# Editing an antibody Fv against the LTD domain of ifc-2

The target was the LTD domain of the intermediate filament protein ifc-2 from Caenorhabditis elegans. The site comprised exposed β-strands and their flanking loops.

Target sequence: SGRHFHSWYLGTISINQVTPSYIELKNICKIRRVDVGGFRIEQSVNGQVLGSAQINVPLILDPQEVVRFNHRHGKYLGQFFMDVDAFDNSTVARTSMYNYTEPHEERAWFVYLD

Starting Fv: VH: EVQLVESGGGLVQPGRSLRLSCTASGFTSDDRYISWVRQAPGKGLEWVAEIQDYESGEHTEYAESVKGRFTISRDDSKSIVYLQMNSLRTEDTALYYCTRQREGEETEPGASYYIMDVWGKGTTVTVSS VL: DIQMTQSPSSVSASVGDRVTITCRASQSVRSYLNWYQQKPGKAPKLLIYAASNLQSGVPSRFSGSGSGTDFTLTISSLQPEDFASYFCQQGKNTPLTFGGGTKVEME

Here is the predicted structure of the unmutated complex.
Amino acid sequence: SGRHFHSWYLGTISINQVTPSYIELKNICKIRRVDVGGFRIEQSVNGQVLGSAQINVPLILDPQEVVRFNHRHGKYLGQFFMDVDAFDNSTVARTSMYNYTEPHEERAWFVYLD
Amino acid sequence: EVQLVESGGGLVQPGRSLRLSCTASGFTSDDRYISWVRQAPGKGLEWVAEIQDYESGEHTEYAESVKGRFTISRDDSKSIVYLQMNSLRTEDTALYYCTRQREGEETEPGASYYIMDVWGKGTTVTVSS
Amino acid sequence: DIQMTQSPSSVSASVGDRVTITCRASQSVRSYLNWYQQKPGKAPKLLIYAASNLQSGVPSRFSGSGSGTDFTLTISSLQPEDFASYFCQQGKNTPLTFGGGTKVEME
Repeated sequence: SGRHFHSWYLGTISINQVTPSYIELKNICKIRRVDVGGFRIEQSVNGQVLGSAQINVPLILDPQEVVRFNHRHGKYLGQFFMDVDAFDNSTVARTSMYNYTEPHEERAWFVYLD
Repeated sequence: EVQLVESGGGLVQPGRSLRLSCTASGFTSDDRYISWVRQAPGKGLEWVAEIQDYESGEHTEYAESVKGRFTISRDDSKSIVYLQMNSLRTEDTALYYCTRQREGEETEPGASYYIMDVWGKGTTVTVSS
Repeated sequence: DIQMTQSPSSVSASVGDRVTITCRASQSVRSYLNWYQQKPGKAPKLLIYAASNLQSGVPSRFSGSGSGTDFTLTISSLQPEDFASYFCQQGKNTPLTFGGGTKVEME
């Protein structure tokens, strides 16, 4: 949860922030609305997937919109294992997003370093 | 019944420090975000800082105007939230409220939101020479 | 950051008047807009959450509407205890931000 992280995305949706209590998605496009319904989020530590959840309803993000999902209380997104202690040097936590039609192609990720 | 009581306000000179306390009662342990909101004399409301509950990792967030100078922390064994205010400036003069900031029940799919549904009476901080 | 613009800054009104206060967000906050009432010398009190839901104990003369960027608080028939300041607040993204307030005063 500190200042040492990297985030990457291929398309228009990025993982804006990850903490033990929530994940945020951002539509980085300045023009288009994007439906993230059906997108799947995975969390892994040292390459082992510890949790997975899917957005089970249509959810349209406006341009530049950030939406937050609280994992303990979210109706439409399941629990995450959020090992975000990137400062525990023995552990690398990764949050990955996949779209519905290409379930093995990472479309975005967020990684704490150190 | 949920209740919040602030204390620790006072008159201090610029550059000095002050620690505010917020004593909470009637809360359940699992779902308590505590926030500080301040109101300068004759002015509007400004959200200052928040701290999440222990099970959520006690993640903190700050308004840009106080980042680097204020630190929010909590001691759940005493049901107290602290706001440590360092390097105080005259523009920090305000009535400081402690609030319960809770997640609202979803009214639309897929998004979380926050409500400040319980407020204390506030504690006054005056920063002047 | 999401900026909240509230208007008018003040309104003079009489008991029985219909009062309308507006709040505009710099980007969509969906329905996640709250309204608070603050009487002089008192802490703010939640009136309406998520645009249109009345908090328990709030009289039905208060109503809220809107979504996205434009929101309205309406007092259908002003009562003596309604002379106060009113604030909107977006609850969607941190930093949580308030409108500048509207003071409702007796004409």

Binder residues are labelled HC (heavy chain) or LC (light chain), and unlabelled residues belong to the target. Numbering is sequential along each chain and follows no antibody scheme. All structures and binding effects came from calculation rather than experiment.

Initially, HC Ser112 in CDR-H3 paired with the backbone of Arg68. HC Glu61 formed a salt bridge with that arginine, while LC Arg30 and LC Lys92 did so with Glu65. Each candidate was compared with its parent sequence, the best design up to that point.

## HC Glu106Asp

HC Glu106Asp left predicted binding about the same. The CDR-H3 glutamate had rested against Lys75 and Tyr76 and hydrogen-bonded to the Lys75 backbone, whereas the shorter aspartate made no steady contact. New CDR-H1 interactions with Asn70 and Arg72 may have compensated. The edit was not kept.

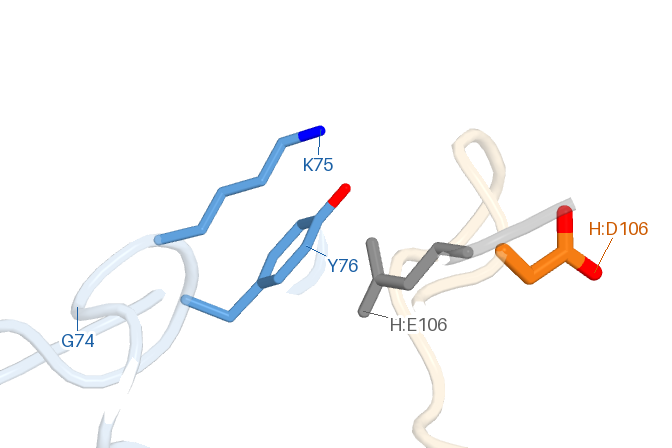
HC Glu106Asp beside Gly74, Lys75 and Tyr76, with the old side chain gray, the new one orange and target residues blue. Only one of the repeated predictions is pictured each time, with dashes for its possible hydrogen bonds; the text counts only contacts that most of the models share.

## HC Pro109Tyr

The calculation was essentially indifferent to HC Pro109Tyr, which was dropped. This CDR-H3 position kept its contact with Tyr76 and traded Val57 for Leu59, apparently an even exchange of nonpolar surfaces.

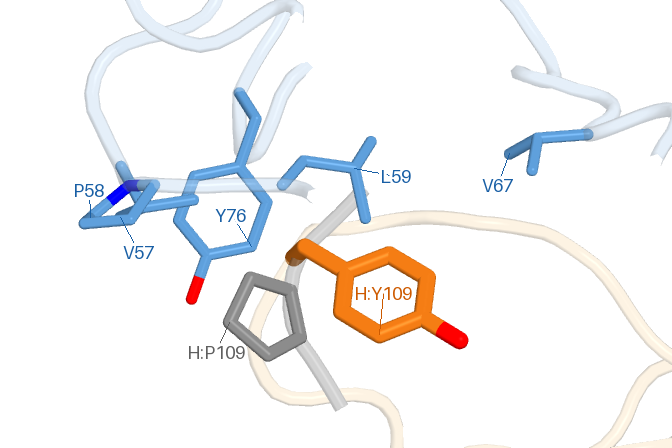
HC Pro109Tyr near Val57, Leu59 and Tyr76.

## HC Arg32Lys, Arg102Glu, Glu103Pro and Gly104Leu

These edits were slightly disfavored by the calculation and were not kept. HC Pro103 still lay against His73 but could not reproduce the glutamate's hydrogen bond to Asn70, a possible cost. HC Leu104 only grazed His73, and the other edited positions made no steady contact before or after.

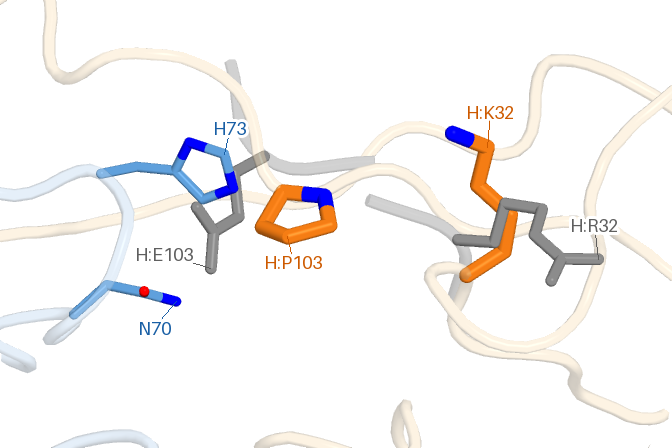
HC Glu103Pro and HC Arg32Lys, with Asn70 and His73.

## HC Ser56Tyr, Glu103Val, Glu108Tyr and Ala111Ile

Predicted affinity increased with these edits, and the candidate became the parent sequence. Where the old side chains had only skimmed the target, HC Tyr56 in CDR-H2 now met Ser21 and His71, HC Tyr108 met Val57, and HC Ile111 settled against Leu59, Val67 and Phe69. HC Val103 stayed against Asn70 without the former hydrogen bond. Burial of nonpolar surface probably helped, although no single edit could be credited.

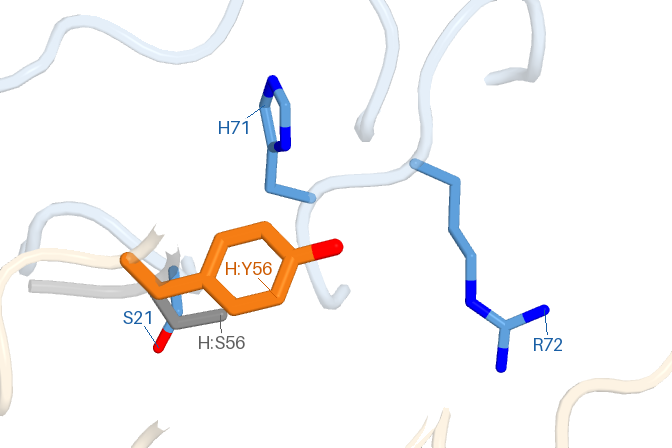
HC Ser56Tyr near Ser21, His71 and Arg72.

## HC Tyr108Glu

The reversion HC Tyr108Glu made little difference to predicted affinity. Glutamate preserved the Val57 contact and also reached Tyr76, suggesting that an aromatic ring was not essential here. The parent sequence retained tyrosine.

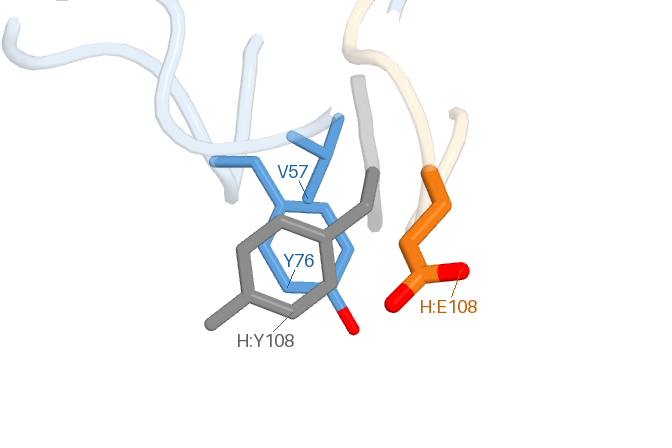
HC Tyr108Glu with Val57 and Tyr76.

## HC Pro109Ser

With HC Pro109Ser, the modelled interaction got stronger, and the edit was carried forward. Serine touched Leu59 as proline had, while HC Tyr56 gained contact with Arg72. Releasing proline's backbone constraint may have let the loop settle, but the local contacts did not explain the gain.

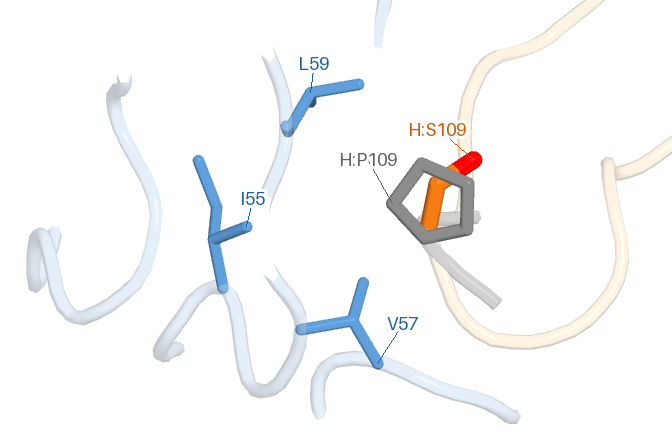
HC Pro109Ser near Ile55, Val57 and Leu59.

## HC Glu58Gly, Glu106Asp and Thr107Glu with LC Tyr32Phe

This combination was favored by the calculation, and all four edits entered the parent sequence. HC Asp106 and HC Glu107 gave up their predecessors' contact with Tyr76, the latter just brushing Gly78 and Gln79. The other edited positions had no steady contact in either design. HC Gln52 gained a hydrogen bond to Thr19, but the cause of the improvement remained unclear.

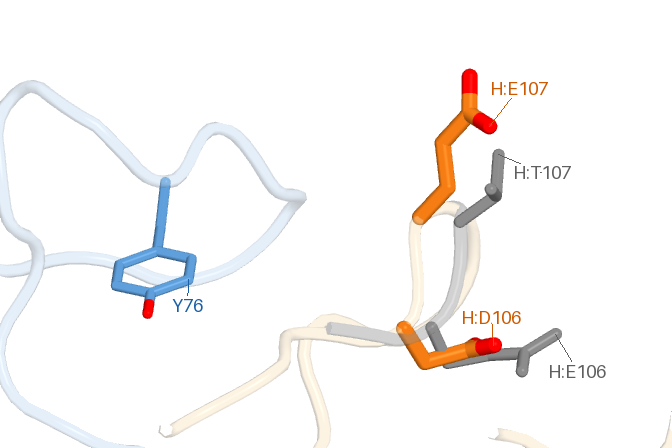
HC Thr107Glu and HC Glu106Asp, with Tyr76.

## HC Tyr56Asp, Arg102Glu, Tyr108Glu and Ile111Ala

Predicted binding was far weaker for this candidate, which was discarded. HC Asp56 gained a salt bridge to Arg72 but lost the tyrosine's contacts with Pro20, His71, His73 and Ala86. HC Glu108 and HC Ala111 scarcely reached their nonpolar partners, and HC Glu102 stayed off the target. The added charge pairing apparently could not replace the lost packing.

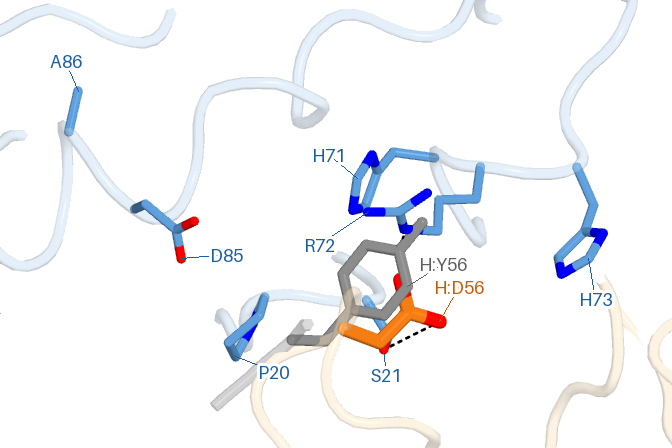
HC Tyr56Asp near Pro20, Ser21, His71 and Arg72.

## HC Asp30Tyr, Arg32Asn and Ile111Leu with LC Lys92Leu

Predicted affinity decreased sharply with this set, so the parent sequence stood. HC Leu111 kept the isoleucine's partners, but LC Leu92 lost the Glu65 salt bridge and the hydrogen bond to the Val66 backbone. HC Asn32 lost the bond to the His71 backbone, while the HC Tyr30 backbone gained one to Arg72. The Fv moved on the target, perhaps for want of its polar anchors.

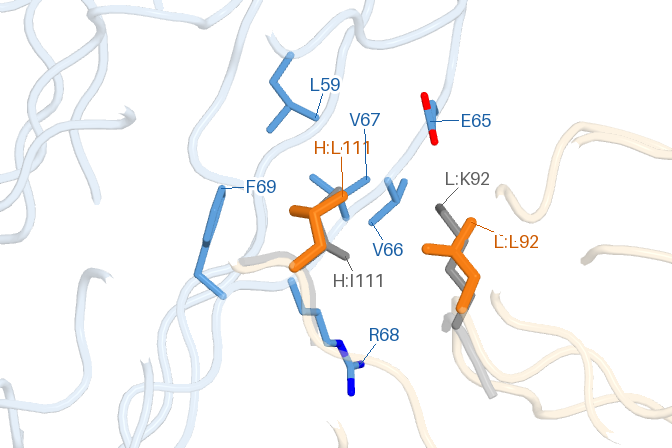
HC Ile111Leu and LC Lys92Leu, with Leu59, Glu65, Val67 and Phe69.

## HC Arg32Lys, Tyr56Asn, Gly104Leu and Ser112Thr

The modelled interaction got weaker with these edits, and none was kept. HC Asn56 lacked the tyrosine's hydrogen bonds to His71 and His73, and HC Lys32 reached His73 but placed positive charge near Arg72. HC Thr112 preserved the backbone bonds while losing the bond to the Asn70 side chain. Any of these could have contributed, whereas HC Leu104 made no steady contact.

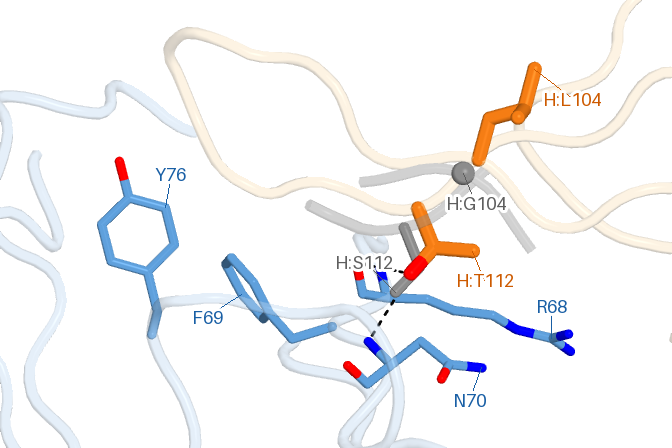
HC Ser112Thr and HC Gly104Leu, with Arg68, Asn70 and Tyr76.

## HC His59Asn and Glu105Val with LC Asn93Ile and Thr94Asp

This candidate was disfavored by the calculation and set aside. HC Asn59 still touched Thr19, and HC Val105 exchanged Tyr76 for His73 and Lys75. LC Asp94 formed a salt bridge with Arg68, but LC Ile93 lost the hydrogen bond to the Val66 backbone. That loss and a repositioning of the Fv may have outweighed the new pairing.

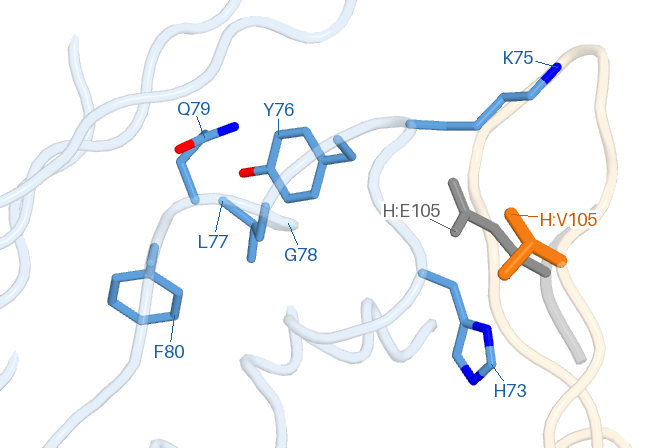
HC Glu105Val near His73, Lys75 and Tyr76.

## HC Tyr56Asn, Gly104Ile, Glu107Gln and Ser109Trp

Together these edits decreased predicted affinity and were rejected. HC Trp109 and HC Gln107 added hydrogen bonds involving Pro58 and Lys75, respectively, while HC Ile104 stayed clear of the target. However, HC Asn56 retained only a bond to His71, and HC Ile111 lost Leu59, again suggesting that polar gains did not repay lost packing.

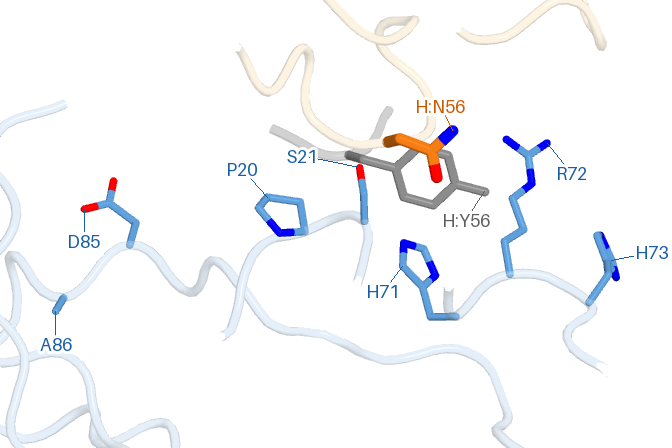
HC Tyr56Asn near Pro20, His71, His73 and Ala86.

## HC Tyr56Ser, Tyr108Glu, Ser109Ile and Ile111Ala

The calculation strongly disfavored this set, and it was dropped. HC Ser56 replaced the ring's broad contact with a hydrogen bond to Arg72, HC Glu108 left Val57, and HC Ala111 hardly reached Val67 and Phe69. HC Ile109 maintained the Leu59 contact, but the Fv was displaced, plausibly because the smaller side chains supported it poorly.

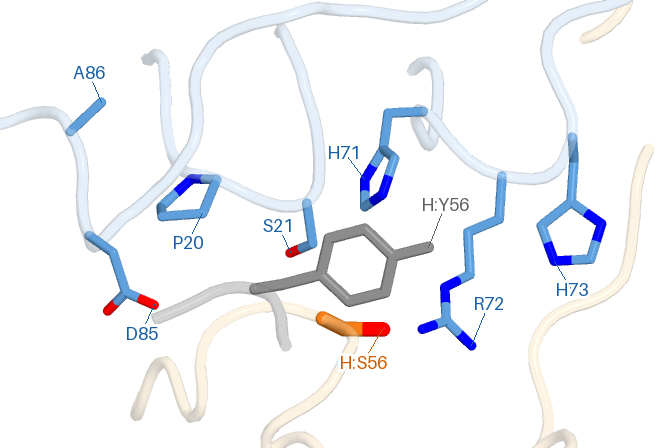
HC Tyr56Ser near Ser21, His71 and Arg72.

## HC Arg102Glu, Glu105Val and Ile111Leu with LC Thr94Pro

Predicted binding was slightly weaker with these edits, leaving the parent sequence in place. HC Glu102 gained a salt bridge to Lys75, HC Val105 traded Tyr76 for Leu77, and LC Pro94 touched Arg68 without the threonine's hydrogen bond. HC Leu111 still covered Leu59, Val67 and Phe69, which may have limited the penalty.

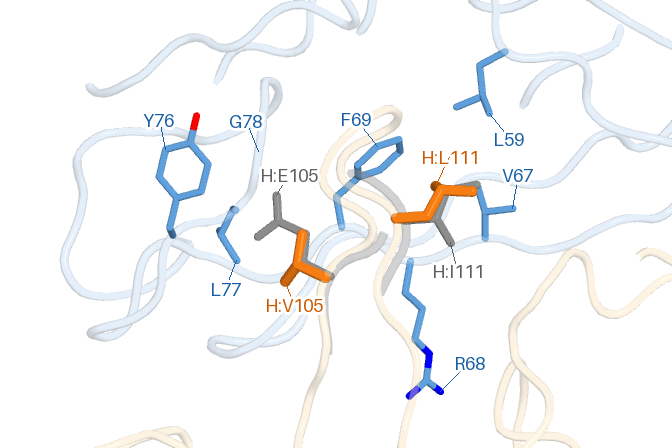
HC Ile111Leu and HC Glu105Val, with Leu59, Val67, Phe69 and Leu77.

## HC Glu50Trp, His59Phe, Ser109Tyr and Ser112Glu

The modelled interaction got much weaker, and this candidate was abandoned. HC Phe59 and HC Tyr109 extended their contacts, while HC Trp50 remained marginal. HC Glu112 kept the main-chain pairing with Arg68 but lost the serine's other bonds to the Arg68 and Asn70 backbones, and the Fv shifted. A large, charged side chain probably fitted poorly against the strand.

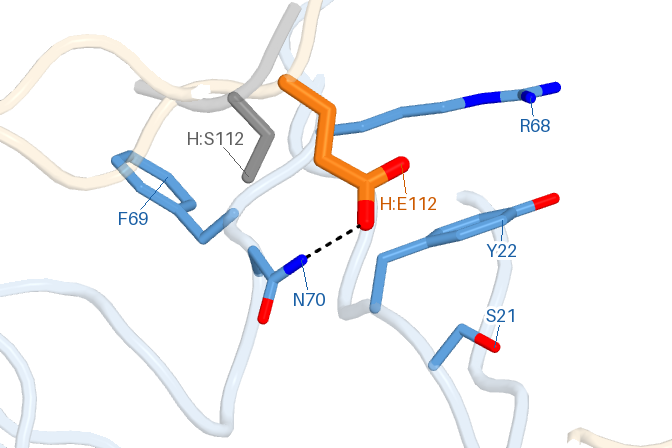
HC Ser112Glu near Tyr22, Arg68 and Asn70.

## HC Gly58Glu, Tyr108Glu, Ser109Tyr and Ile111Ala

A large decrease in predicted affinity ruled out these edits. HC Tyr109 lay against Pro58 and Leu59, but HC Glu108 and HC Ala111 made only glancing contacts, HC Glu58 made no steady one, and the Fv moved. Since HC Tyr108Glu alone had been neutral in an earlier parent sequence, loss of the isoleucine was a likely contributor.

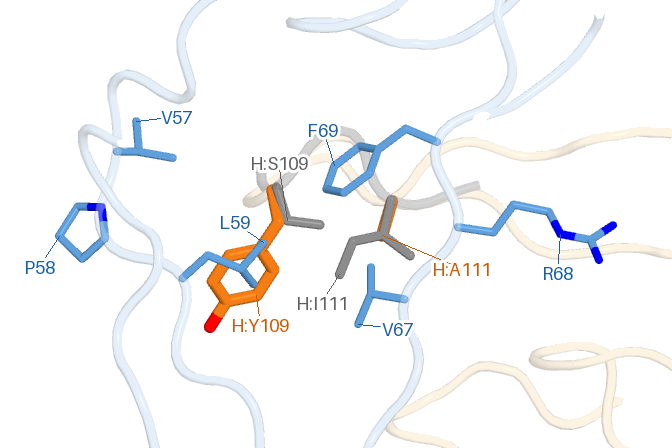
HC Ser109Tyr and HC Ile111Ala, with Pro58, Leu59, Val67 and Phe69.

## HC Gln52Phe, Arg102Glu, Val103Glu and Gly110Arg

This group gave weaker predicted binding and was not adopted. HC Glu103 bonded to Asn70 and Arg72, HC Arg110 reached Leu77, and HC Glu102 had no steady partner. HC Phe52 could not hydrogen-bond to Thr19, and bonds to the Pro58 and Arg68 backbones disappeared as the Fv moved, possibly outweighing the gains.

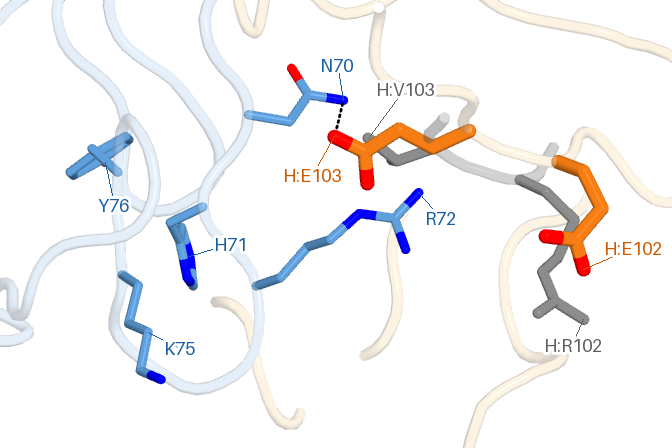
HC Val103Glu and HC Arg102Glu, with Asn70, Arg72 and Lys75.

## HC Arg32His, Arg102Tyr, Gly110Leu and Ser112Ile

These edits were disfavored by the calculation and not retained. HC Leu110 gained contacts with Phe69, Asn70 and Tyr76, while HC Tyr102 found no steady partner. HC His32 lost the bond to the His71 backbone, and HC Ile112 kept main-chain pairing but lacked the serine's hydroxyl. The missing hydrogen bonds may have contributed to the Fv's altered placement.

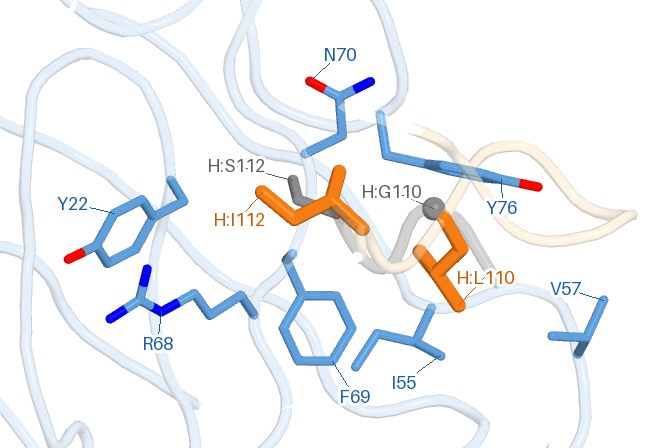
HC Ser112Ile and HC Gly110Leu, with Tyr22, Arg68, Phe69 and Asn70.

## The resulting design and the target's preferences

The best design combined HC Ser56Tyr, Glu58Gly, Glu103Val, Glu106Asp, Thr107Glu, Glu108Tyr, Pro109Ser and Ala111Ile with LC Tyr32Phe. Its predicted binding was far stronger than that of the starting Fv, and its interface was modelled with confidence.

Final Fv: VH: EVQLVESGGGLVQPGRSLRLSCTASGFTSDDRYISWVRQAPGKGLEWVAEIQDYEYGGHTEYAESVKGRFTISRDDSKSIVYLQMNSLRTEDTALYYCTRQRVGEDEYSGISYYIMDVWGKGTTVTVSS VL: DIQMTQSPSSVSASVGDRVTITCRASQSVRSFLNWYQQKPGKAPKLLIYAASNLQSGVPSRFSGSGSGTDFTLTISSLQPEDFASYFCQQGKNTPLTFGGGTKVEME

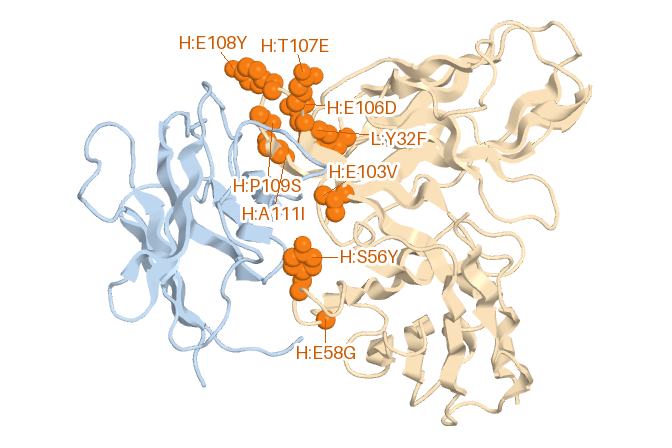
The final complex, with the target pale blue, the binder pale orange and side chains that differ from the start as orange spheres.

The predictions favored nonpolar packing around a hydrogen-bonded strand, although most positional preferences were inferred from grouped edits. They favored a large aliphatic side chain at HC 111 against Leu59, Val67 and Phe69, and a tyrosine at HC 56 to combine packing with hydrogen bonds to His71 and His73. Serine was preferred at HC 112, beside Arg68 and Asn70, and over proline at HC 109, while HC 108 accepted tyrosine or glutamate. The favored designs also kept HC Glu61 opposite Arg68, LC Arg30 and LC Lys92 opposite Glu65, and LC Asn93 bonded to the Val66 backbone.

The predictions disfavored candidates that shrank HC Tyr56 or HC Ile111, enlarged HC Ser112, or made LC Lys92 or LC Asn93 nonpolar. Extra salt bridges to Arg72 did not rescue such candidates.